An aspartate at the end of a strand sits at the heart of this binding site, with a largely hydrophobic patch of sheet on one side and an acidic helix on the other. It belongs to subunit E of a V-type proton ATPase from Bacillota, and the binder is a nanobody. All structures and binding effects here are computed rather than measured, so they may be mistaken.

The target sequence: MLDEKMKLEEYFKEEIQRVSDIQISGIEREIEQIRKKTIASLEQSAQTEAGMLRETELREMQSEHAIALSRLHEDTNRKLMAKRKELNEAVFDEVKQRMLAYCESEAYKTMLLDKLDKLAEHAQEHAVLHMAKKDERYLKMLCERYGHGCVGEVDTSISIGGFLLACEDSGIVIDETFDTAIEEQRSWFYTNSGLFIK

The starting nanobody: QVQLQESGGGSVQAGGSLTLSCAASGYTDSIKAMGWFRQAPGKENEGVAAIYFTGNIITYADSVKGRFTISRDNAKDTVYLRMNSLKPEDTAIYYCASSFRREVPWEDYDYWGQGTQVTVSS

Computed backbone of the complex, before any changes:
């Protein structure tokens, strides 16, 4: 009788423990599922945030590169324009030096005489022939060749060569100077050489 | 294209003085000469004074020699005509003109202003 009562009490204690163990295990599984879902959600949120930060960094880098490229293009264009100006000046300095060298030749004297002979076909009375200081030696000869009361003057405004013929009586001015010819070529070259962006 | 703006015209008594001014603007780098011309009522246009920039070659009509002076501002594309001892015969519309040519005849200029009236009373 006593042994059966003690066995029954042990049976109920064991059964209560088994049911409690099942409930605890069920709760533990549920906690683990919540933990897994929570961790997966946090990982997805972190990956999304990292992706947005990376995209923002790439946009900032692309913007910085575009600005740097624009500045490089501006600097390159400025240097190109400065170089074109330098080359243009060098071209006309060389032209001037070649014209000055030509003025030392016998061909220069022949050219002056030929130009005057053509002008003498419609000669002006009492003309004034203007030449550079370096060409003073030609004034008397050219004026005697032209005739019609022509007188020669040195003109400090003429620096390269050629002559300017002026007649007050008729109001005519004829400019055969190299100084003007270079300036006309400079104007033409500026317009037609492609050295300036149109 | 060059634009020419005259100023300084008006009325004055015989023996008086006026100064005309002409300012060039636009594409002025190739201007080679500037001058003053005048047209009296019923008369043809006539040259008064001109300056060719290379050599500063100045020409005057015989009728104004010793009375009129043309000058140029070295720093600007502006010419002046100082008119002294004015006579009633000087009454006219005065025109500024400019030329780009190396062979500049007295009457064949390339661009012209609209003119300014000068009236000289007896």
């Amino acid at each position: 009788m006593l042994d059966e009562k003690m066995k029954l009490e042990e049976y109920f204690k064991e059964e209560i423990q088994r049911v409690s163990d099942i409930q605890i295990s069920g709760i533990e599984r549920e906690i683990e599922q919540i933990r897994k879902k929570t961790i997966a959600s946090l990982e997805q949120s972190a990956q999304t945030e990292a992706g947005m930060l990376r995209e923002t960094e790439l946009r900032e880098m692309q913007s910085e590169h575009a600005i740097a490229l624009s500045r490089l293009h501006e600097d390159t264009n400025r240097k190109l324009m400065a170089k074109r100006k330098e080359l243009n000046e060098a071209v006309f300095d060389e032209v001037k030096q070649r014209m000055l060298a030509y003025c030392e030749s016998e061909a220069y004297k022949t050219m002056l005489l030929d130009k005057l002979d053509k002008l003498a076909e419609h000669a002006q009375e009492h003309a004034v022939l203007h030449m550079a200081k370096k060409d003073e030696r030609y004034l008397k000869m050219l004026c005697e060749r032209y005739g019609h009361g022509c007188v020669g003057e040195v003109d400090t405004s003429i620096s390269i060569g050629g002559f300017l013929l002026a007649c007050e009586d008729s109001g005519i001015v004829i400019d055969e100077t190299f100084d003007t010819a270079i300036e006309e070529q400079r104007s033409w070259f500026y317009t037609n050489s492609g050295l300036f962006i149109k | 294209q060059v634009q020419l703006q005259e100023s300084g015209g008006g009325s004055v008594q015989a023996g008086g003085s006026l100064t005309l001014s002409c300012a060039a603007s636009g594409y002025t780098d190739s201007i080679k000469a500037m001058g003053w011309f005048r047209q009296a009522p019923g008369k043809e246009n006539e040259g008064v004074a001109a300056i060719y920039f290379t050599g500063n070659i100045i020409t005057y009509a015989d009728s104004v020699k010793g009375r009129f002076t043309i000058s140029r501002d070295n720093a600007k594309d502006t010419v002046y005509l100082r008119m002294n001892s004015l006579k009633p015969e000087d009454t006219a519309i005065y025109y500024c003109a400019s030329s780009f040519r190396r062979e500049v005849p007295w009457e064949d200029y390339d661009y012209w202003g609209q003119g300014t009236q000068v009236t000289v009373s007896s």

Numbering runs sequentially along each chain and follows no antibody scheme. The central aspartate is the target's Asp175. The nanobody's CDR2 loop covers the sheet around target Leu164, CDR3 runs along the strand leading to Asp175, and CDR1 meets the helix. Each mutant is compared with the template, the best design so far.

## Arg102→Ser

The nanobody's Arg102, in CDR3, makes a backbone hydrogen bond with target Asp175, rests against Thr180 and forms a salt bridge with Glu184. Is the Arg102→Ser mutant a weaker or stronger partner for the target?

Weaker, the prediction says, and the mutant has no reliable binding pose. Serine is short and neutral, so it probably cannot replace arginine's reach to the acidic helix.

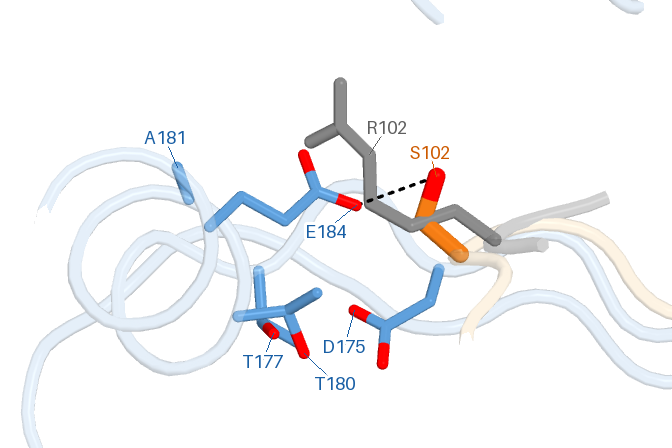
Arg102→Ser near target Asp175, Thr180 and Glu184, with the old side chain in gray, the new one in orange and target residues in blue. Throughout, dashed lines are the polar contacts of just the one model drawn; some don't hold up in repeat predictions, and the text doesn't count them.

## Arg102→Asn

Does Arg102→Asn, which puts a polar amide in place of the arginine paired with target Glu184, strengthen the nanobody's hold?

No, predicted binding gets far weaker, and the placement is again uncertain. Asparagine can donate hydrogen bonds, but it likely lacks both the length and the charge this spot rewards.

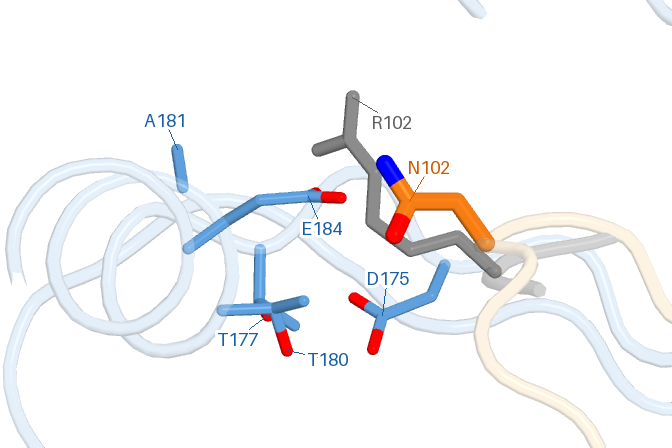
Arg102→Asn beside target Asp175, Thr180 and Glu184.

## Ile57→Glu

In CDR2, the nanobody's Ile57 lies against target His130 and Leu164. Suppose Ile57→Glu were present. Would the nanobody become a poorer binder?

Yes, a far poorer one by prediction, with no dependable pose. Glutamate likely fits this hydrophobic contact badly, and it brings negative charge to a site already rich in acids.

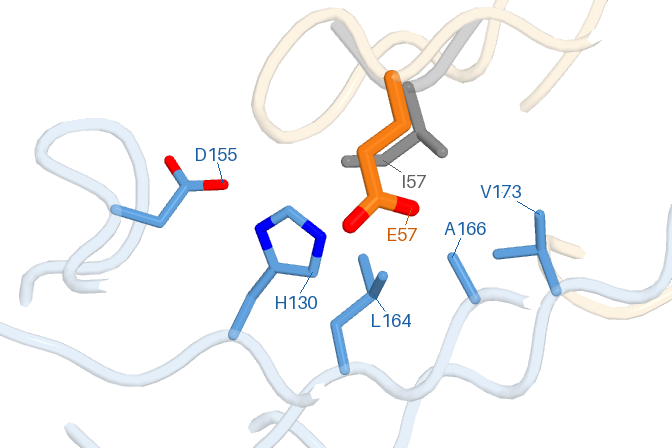
Ile57→Glu, with the mutant laid onto the earlier design's pose, near target His130, Asp155 and Leu164.

## Ile57→Leu

Leucine matches isoleucine in size but branches one carbon farther out. Would Ile57→Leu compromise the hold of a nanobody whose isoleucine leans on target His130 and Leu164?

Yes, it is predicted to, though less than glutamate does. No trustworthy pose shows why, but the pair of results suggests that shape matters here as well as hydrophobicity.

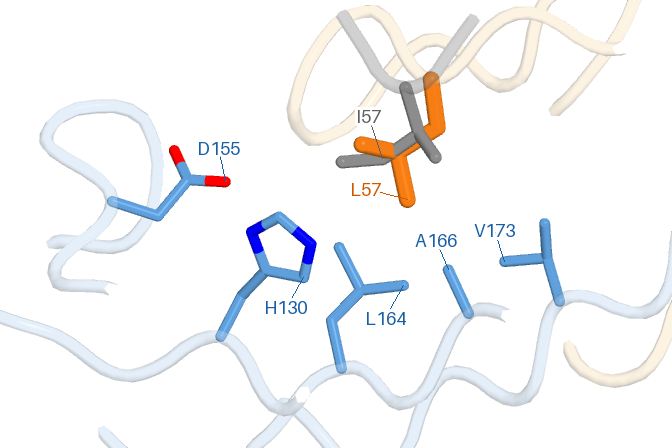
Ile57→Leu among target His130, Leu164, Ala166 and Val173.

## Tyr52→Arg

The nanobody's Tyr52, also in CDR2, lies across target Leu164 and Val173 and hydrogen-bonds to Asp175. Is the Tyr52→Arg mutant better, worse or tied?

Far worse in predicted binding, and it finds no convincing pose. Arginine could in principle pair with the aspartate. However, tyrosine offers a flat ring for the hydrophobic residues together with a hydroxyl for the acid, and a flexible, charged chain probably cannot do both jobs.

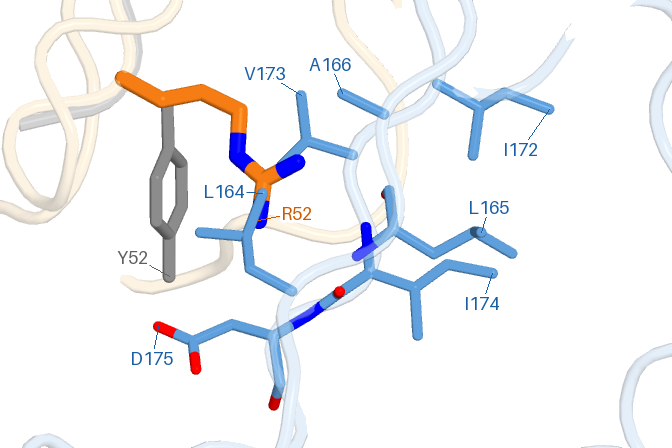
Arg replacing Tyr52, with the mutant laid onto the earlier design's pose, near target Leu164, Val173 and Asp175.

## Arg102→His

Back in CDR3, Arg102→His puts a small ring where the nanobody's arginine spans target Asp175, Thr180 and Glu184. For binding, is that an upgrade or a downgrade?

A predicted downgrade, with the pose left in doubt. Histidine is shorter and mostly uncharged at neutral pH, so it is probably a poor stand-in for the salt bridge.

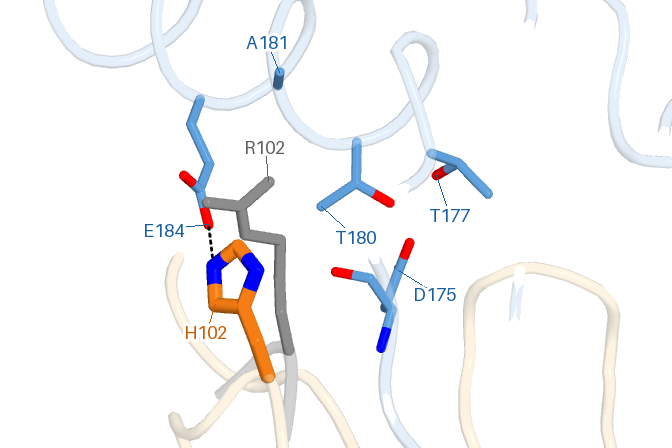
Arg102→His next to target Asp175, Thr180 and Glu184.

## Thr54→Leu

The nanobody's Thr54, in CDR2, touches only Leu164 on the target. Does Thr54→Leu make a weaker or stronger partner?

A much stronger one, according to the prediction. Leucine keeps the Leu164 contact and extends to Ser157 and Thr177 in the target's neighboring loops. Elsewhere, the nanobody's Ile57 gains contact with Ala166 and Val173, and its Arg102 with Ala181. The longer hydrophobic side chain seems to fill space that threonine leaves open, seating the whole interface more snugly. This mutant becomes the template.

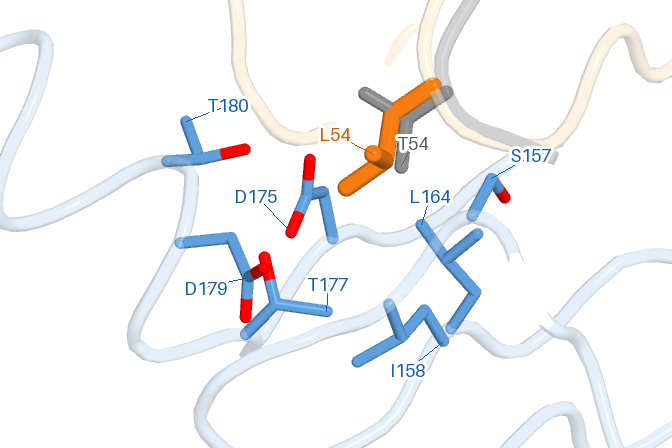
Thr54→Leu among target Ser157, Leu164 and Thr177.

## Arg102→Trp

In this template, the nanobody's Arg102 touches target Ala181 as well as Asp175, Thr180 and Glu184. Does the large ring system of Arg102→Trp strengthen the hold?

No, modelled binding gets far weaker. Tryptophan only grazes Gly171 and Val173, away from the helix. The nanobody's Pro105 picks up Gly171, but Leu54 loses target Leu164, Glu103 loses Ile174, and Val104 loses its backbone hydrogen bond to Val173. Added bulk without the charge apparently shifts the whole binding pose.

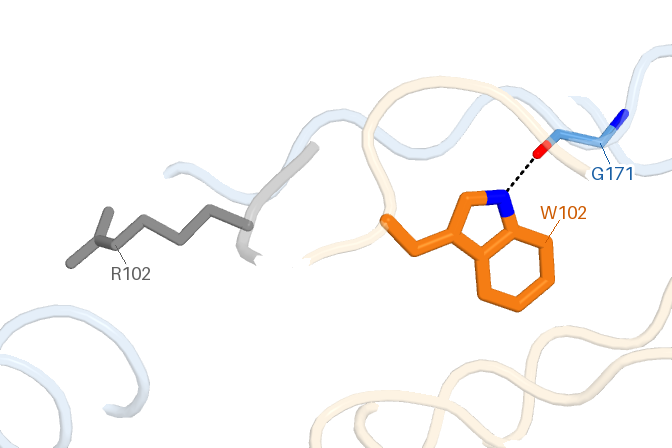
Arg102→Trp, with the old binder laid onto the new pose, showing target Gly171.

## Pro105→Thr

Farther along CDR3, the nanobody's Pro105 just brushes target Ile172. With Pro105→Thr in place, would it be a poorer binder?

No, it is predicted to be a better one. Threonine settles properly against Ile172. Its methyl group may suit that hydrophobic neighbor, and removing proline's ring may let the loop lie more comfortably along the strand. The template now carries both Thr54→Leu and Pro105→Thr.

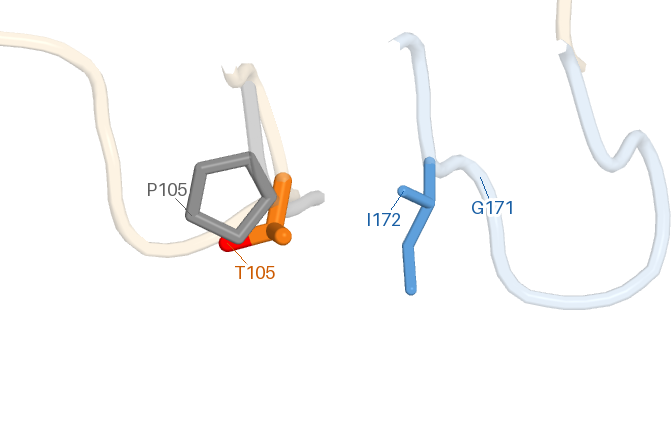
Pro105→Thr beside target Gly171 and Ile172.

## Ser30→Thr

The nanobody's Ser30, in CDR1, makes only glancing contact with Ser187 on the target helix. Would the extra methyl of Ser30→Thr compromise the hold?

Unlikely, as predicted binding stays about the same. Threonine has no consistent contact with the target, so this position seems too peripheral for a small change to matter. The template keeps serine.

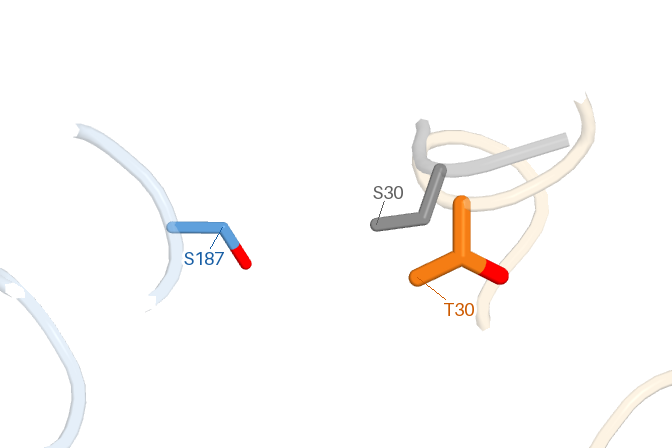
Ser30→Thr near target Ser187.

## Tyr52→Lys

Tyr52→Lys puts a slender, positive side chain where the nanobody's tyrosine covers target Leu164 and Val173 and bonds to Asp175. Does it come out better, worse or tied?

Far worse in the prediction, without a credible pose. Lysine thus echoes arginine: a possible charge pair with Asp175 apparently cannot repay the loss of the ring and its hydroxyl.

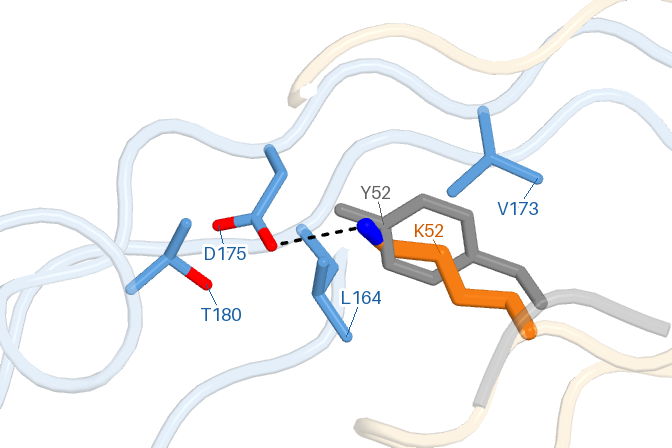
Tyr52→Lys near target Leu164, Val173, Asp175 and Thr180.

## Lys32→Arg

From CDR1, the nanobody's Lys32 lies against target Thr180 and Glu184, forming a salt bridge with the latter. Is Lys32→Arg an upgrade or a downgrade?

Neither, since it is predicted to be a sideways move. Arginine rests less closely on Glu184 but keeps the salt bridge and the Thr180 contact. Either long, positive side chain seems to serve, and lysine stays in the template.

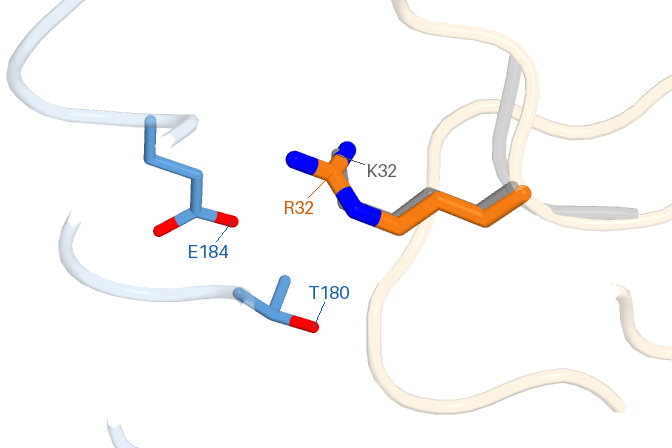
Lys32→Arg facing target Thr180 and Glu184.

## Leu54→Ile

The template's Leu54 touches target Ser157, Leu164 and Thr177. Is the Leu54→Ile mutant a weaker or stronger partner?

Weaker, the modelling suggests. Isoleucine retains only Leu164, just as the original threonine did. Both branch right next to the backbone, while leucine carries its bulk farther out, which probably lets it reach the target's loops. Leucine stays.

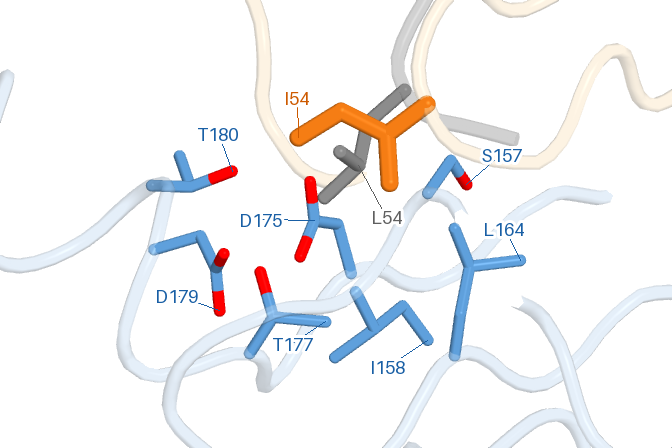
Leu54→Ile among target Ser157, Leu164 and Thr177.

## Thr59→Arg

At the end of CDR2, the template's Thr59 rests on target Gly171. Does Thr59→Arg strengthen the nanobody's grip?

No, predicted binding stays roughly where it was. Arginine keeps that contact, hydrogen-bonds to the Gly171 backbone and reaches Val173. The added contacts do not explain the tie, though the cost of immobilizing a long side chain may offset them. Threonine remains.

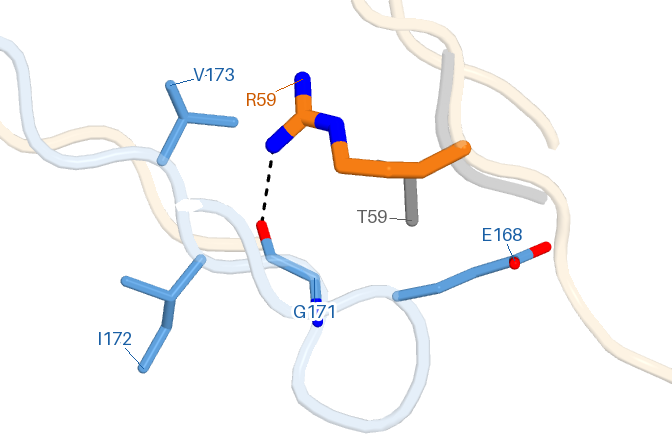
Thr59→Arg near target Glu168, Gly171 and Val173.

## Arg102→Tyr

Suppose Arg102→Tyr replaced the nanobody's arginine, with its backbone bond to target Asp175 and its salt bridge to Glu184. Would that make a poorer binder?

Yes, it is expected to be poorer. Tyrosine preserves the backbone bond, lies against Thr180 and Glu184, and even hydrogen-bonds to Glu184. But the salt bridge is gone, and the nanobody's Lys32 no longer nestles against that glutamate. A neutral hydrogen bond seems an incomplete replacement for the charge pair, so arginine stays.

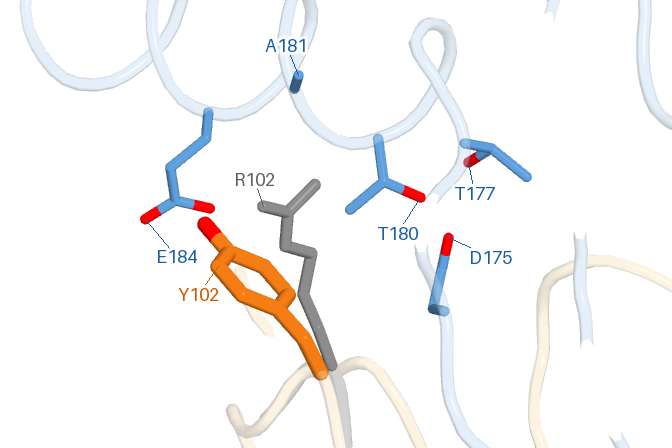
Arg102→Tyr beside target Asp175, Thr180 and Glu184.

## Val104→Ser

The nanobody's Val104, in CDR3, makes a backbone-to-backbone hydrogen bond with target Val173. Would Val104→Ser compromise the hold?

Unlikely, for the computed hold is about the same. Serine makes the same bond, which needs no side-chain atoms, and that is probably why the substitution is tolerated. The template keeps valine.

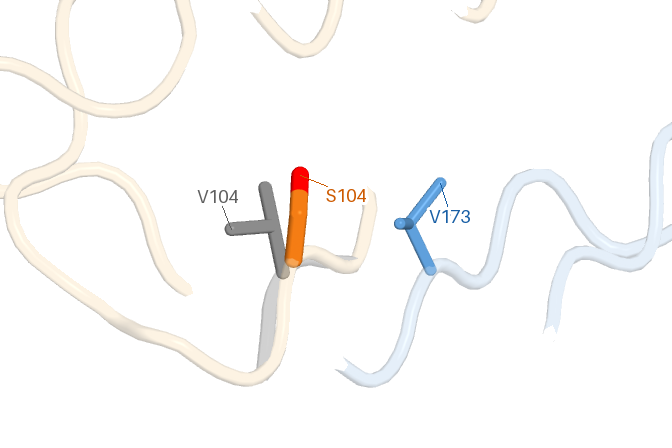
Val104→Ser alongside target Val173.

## What this target wants

The best design carries Thr54→Leu and Pro105→Thr. It is predicted to bind far better than the starting nanobody, and its interface is modelled with confidence.

Its sequence: QVQLQESGGGSVQAGGSLTLSCAASGYTDSIKAMGWFRQAPGKENEGVAAIYFLGNIITYADSVKGRFTISRDNAKDTVYLRMNSLKPEDTAIYYCASSFRREVTWEDYDYWGQGTQVTVSS

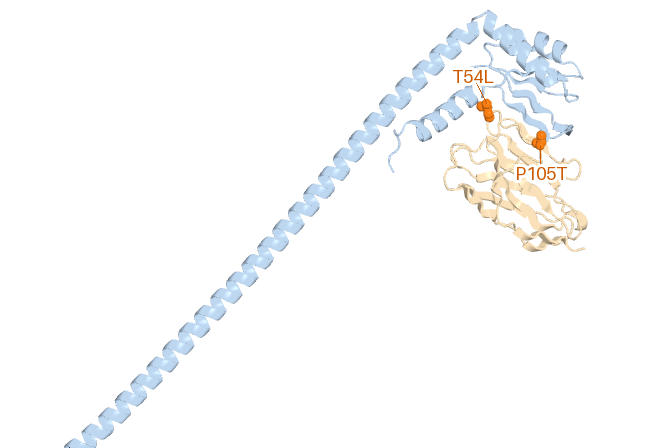
The whole final complex, with the target in pale blue, the nanobody in pale orange and the side chains that differ from the start as orange spheres.

On the sheet around target Leu164, the predictions favor well-fitted, uncharged side chains from CDR2. Tyr52 covers Leu164 and Val173 while bonding to Asp175, Leu54 reaches Ser157 and Thr177, and Ile57 lies over His130, Leu164, Ala166 and Val173. Shape counts, since exchanging leucine and isoleucine at either 54 or 57 weakens predicted binding.

At the helix, they favor long, positive side chains facing target Glu184: arginine at nanobody position 102, and lysine or arginine at 32. Along the strand, they favor a CDR3 that keeps its backbone hydrogen bonds to target Val173 and Asp175, with threonine rather than proline at 105 against Ile172. Nanobody positions 30, 59 and 104 tolerate the substitutions tried but gain nothing from them.

The predictions argue against positive charge at 52, negative charge at 57, and neutral replacements for Arg102, whether small and polar or large and aromatic.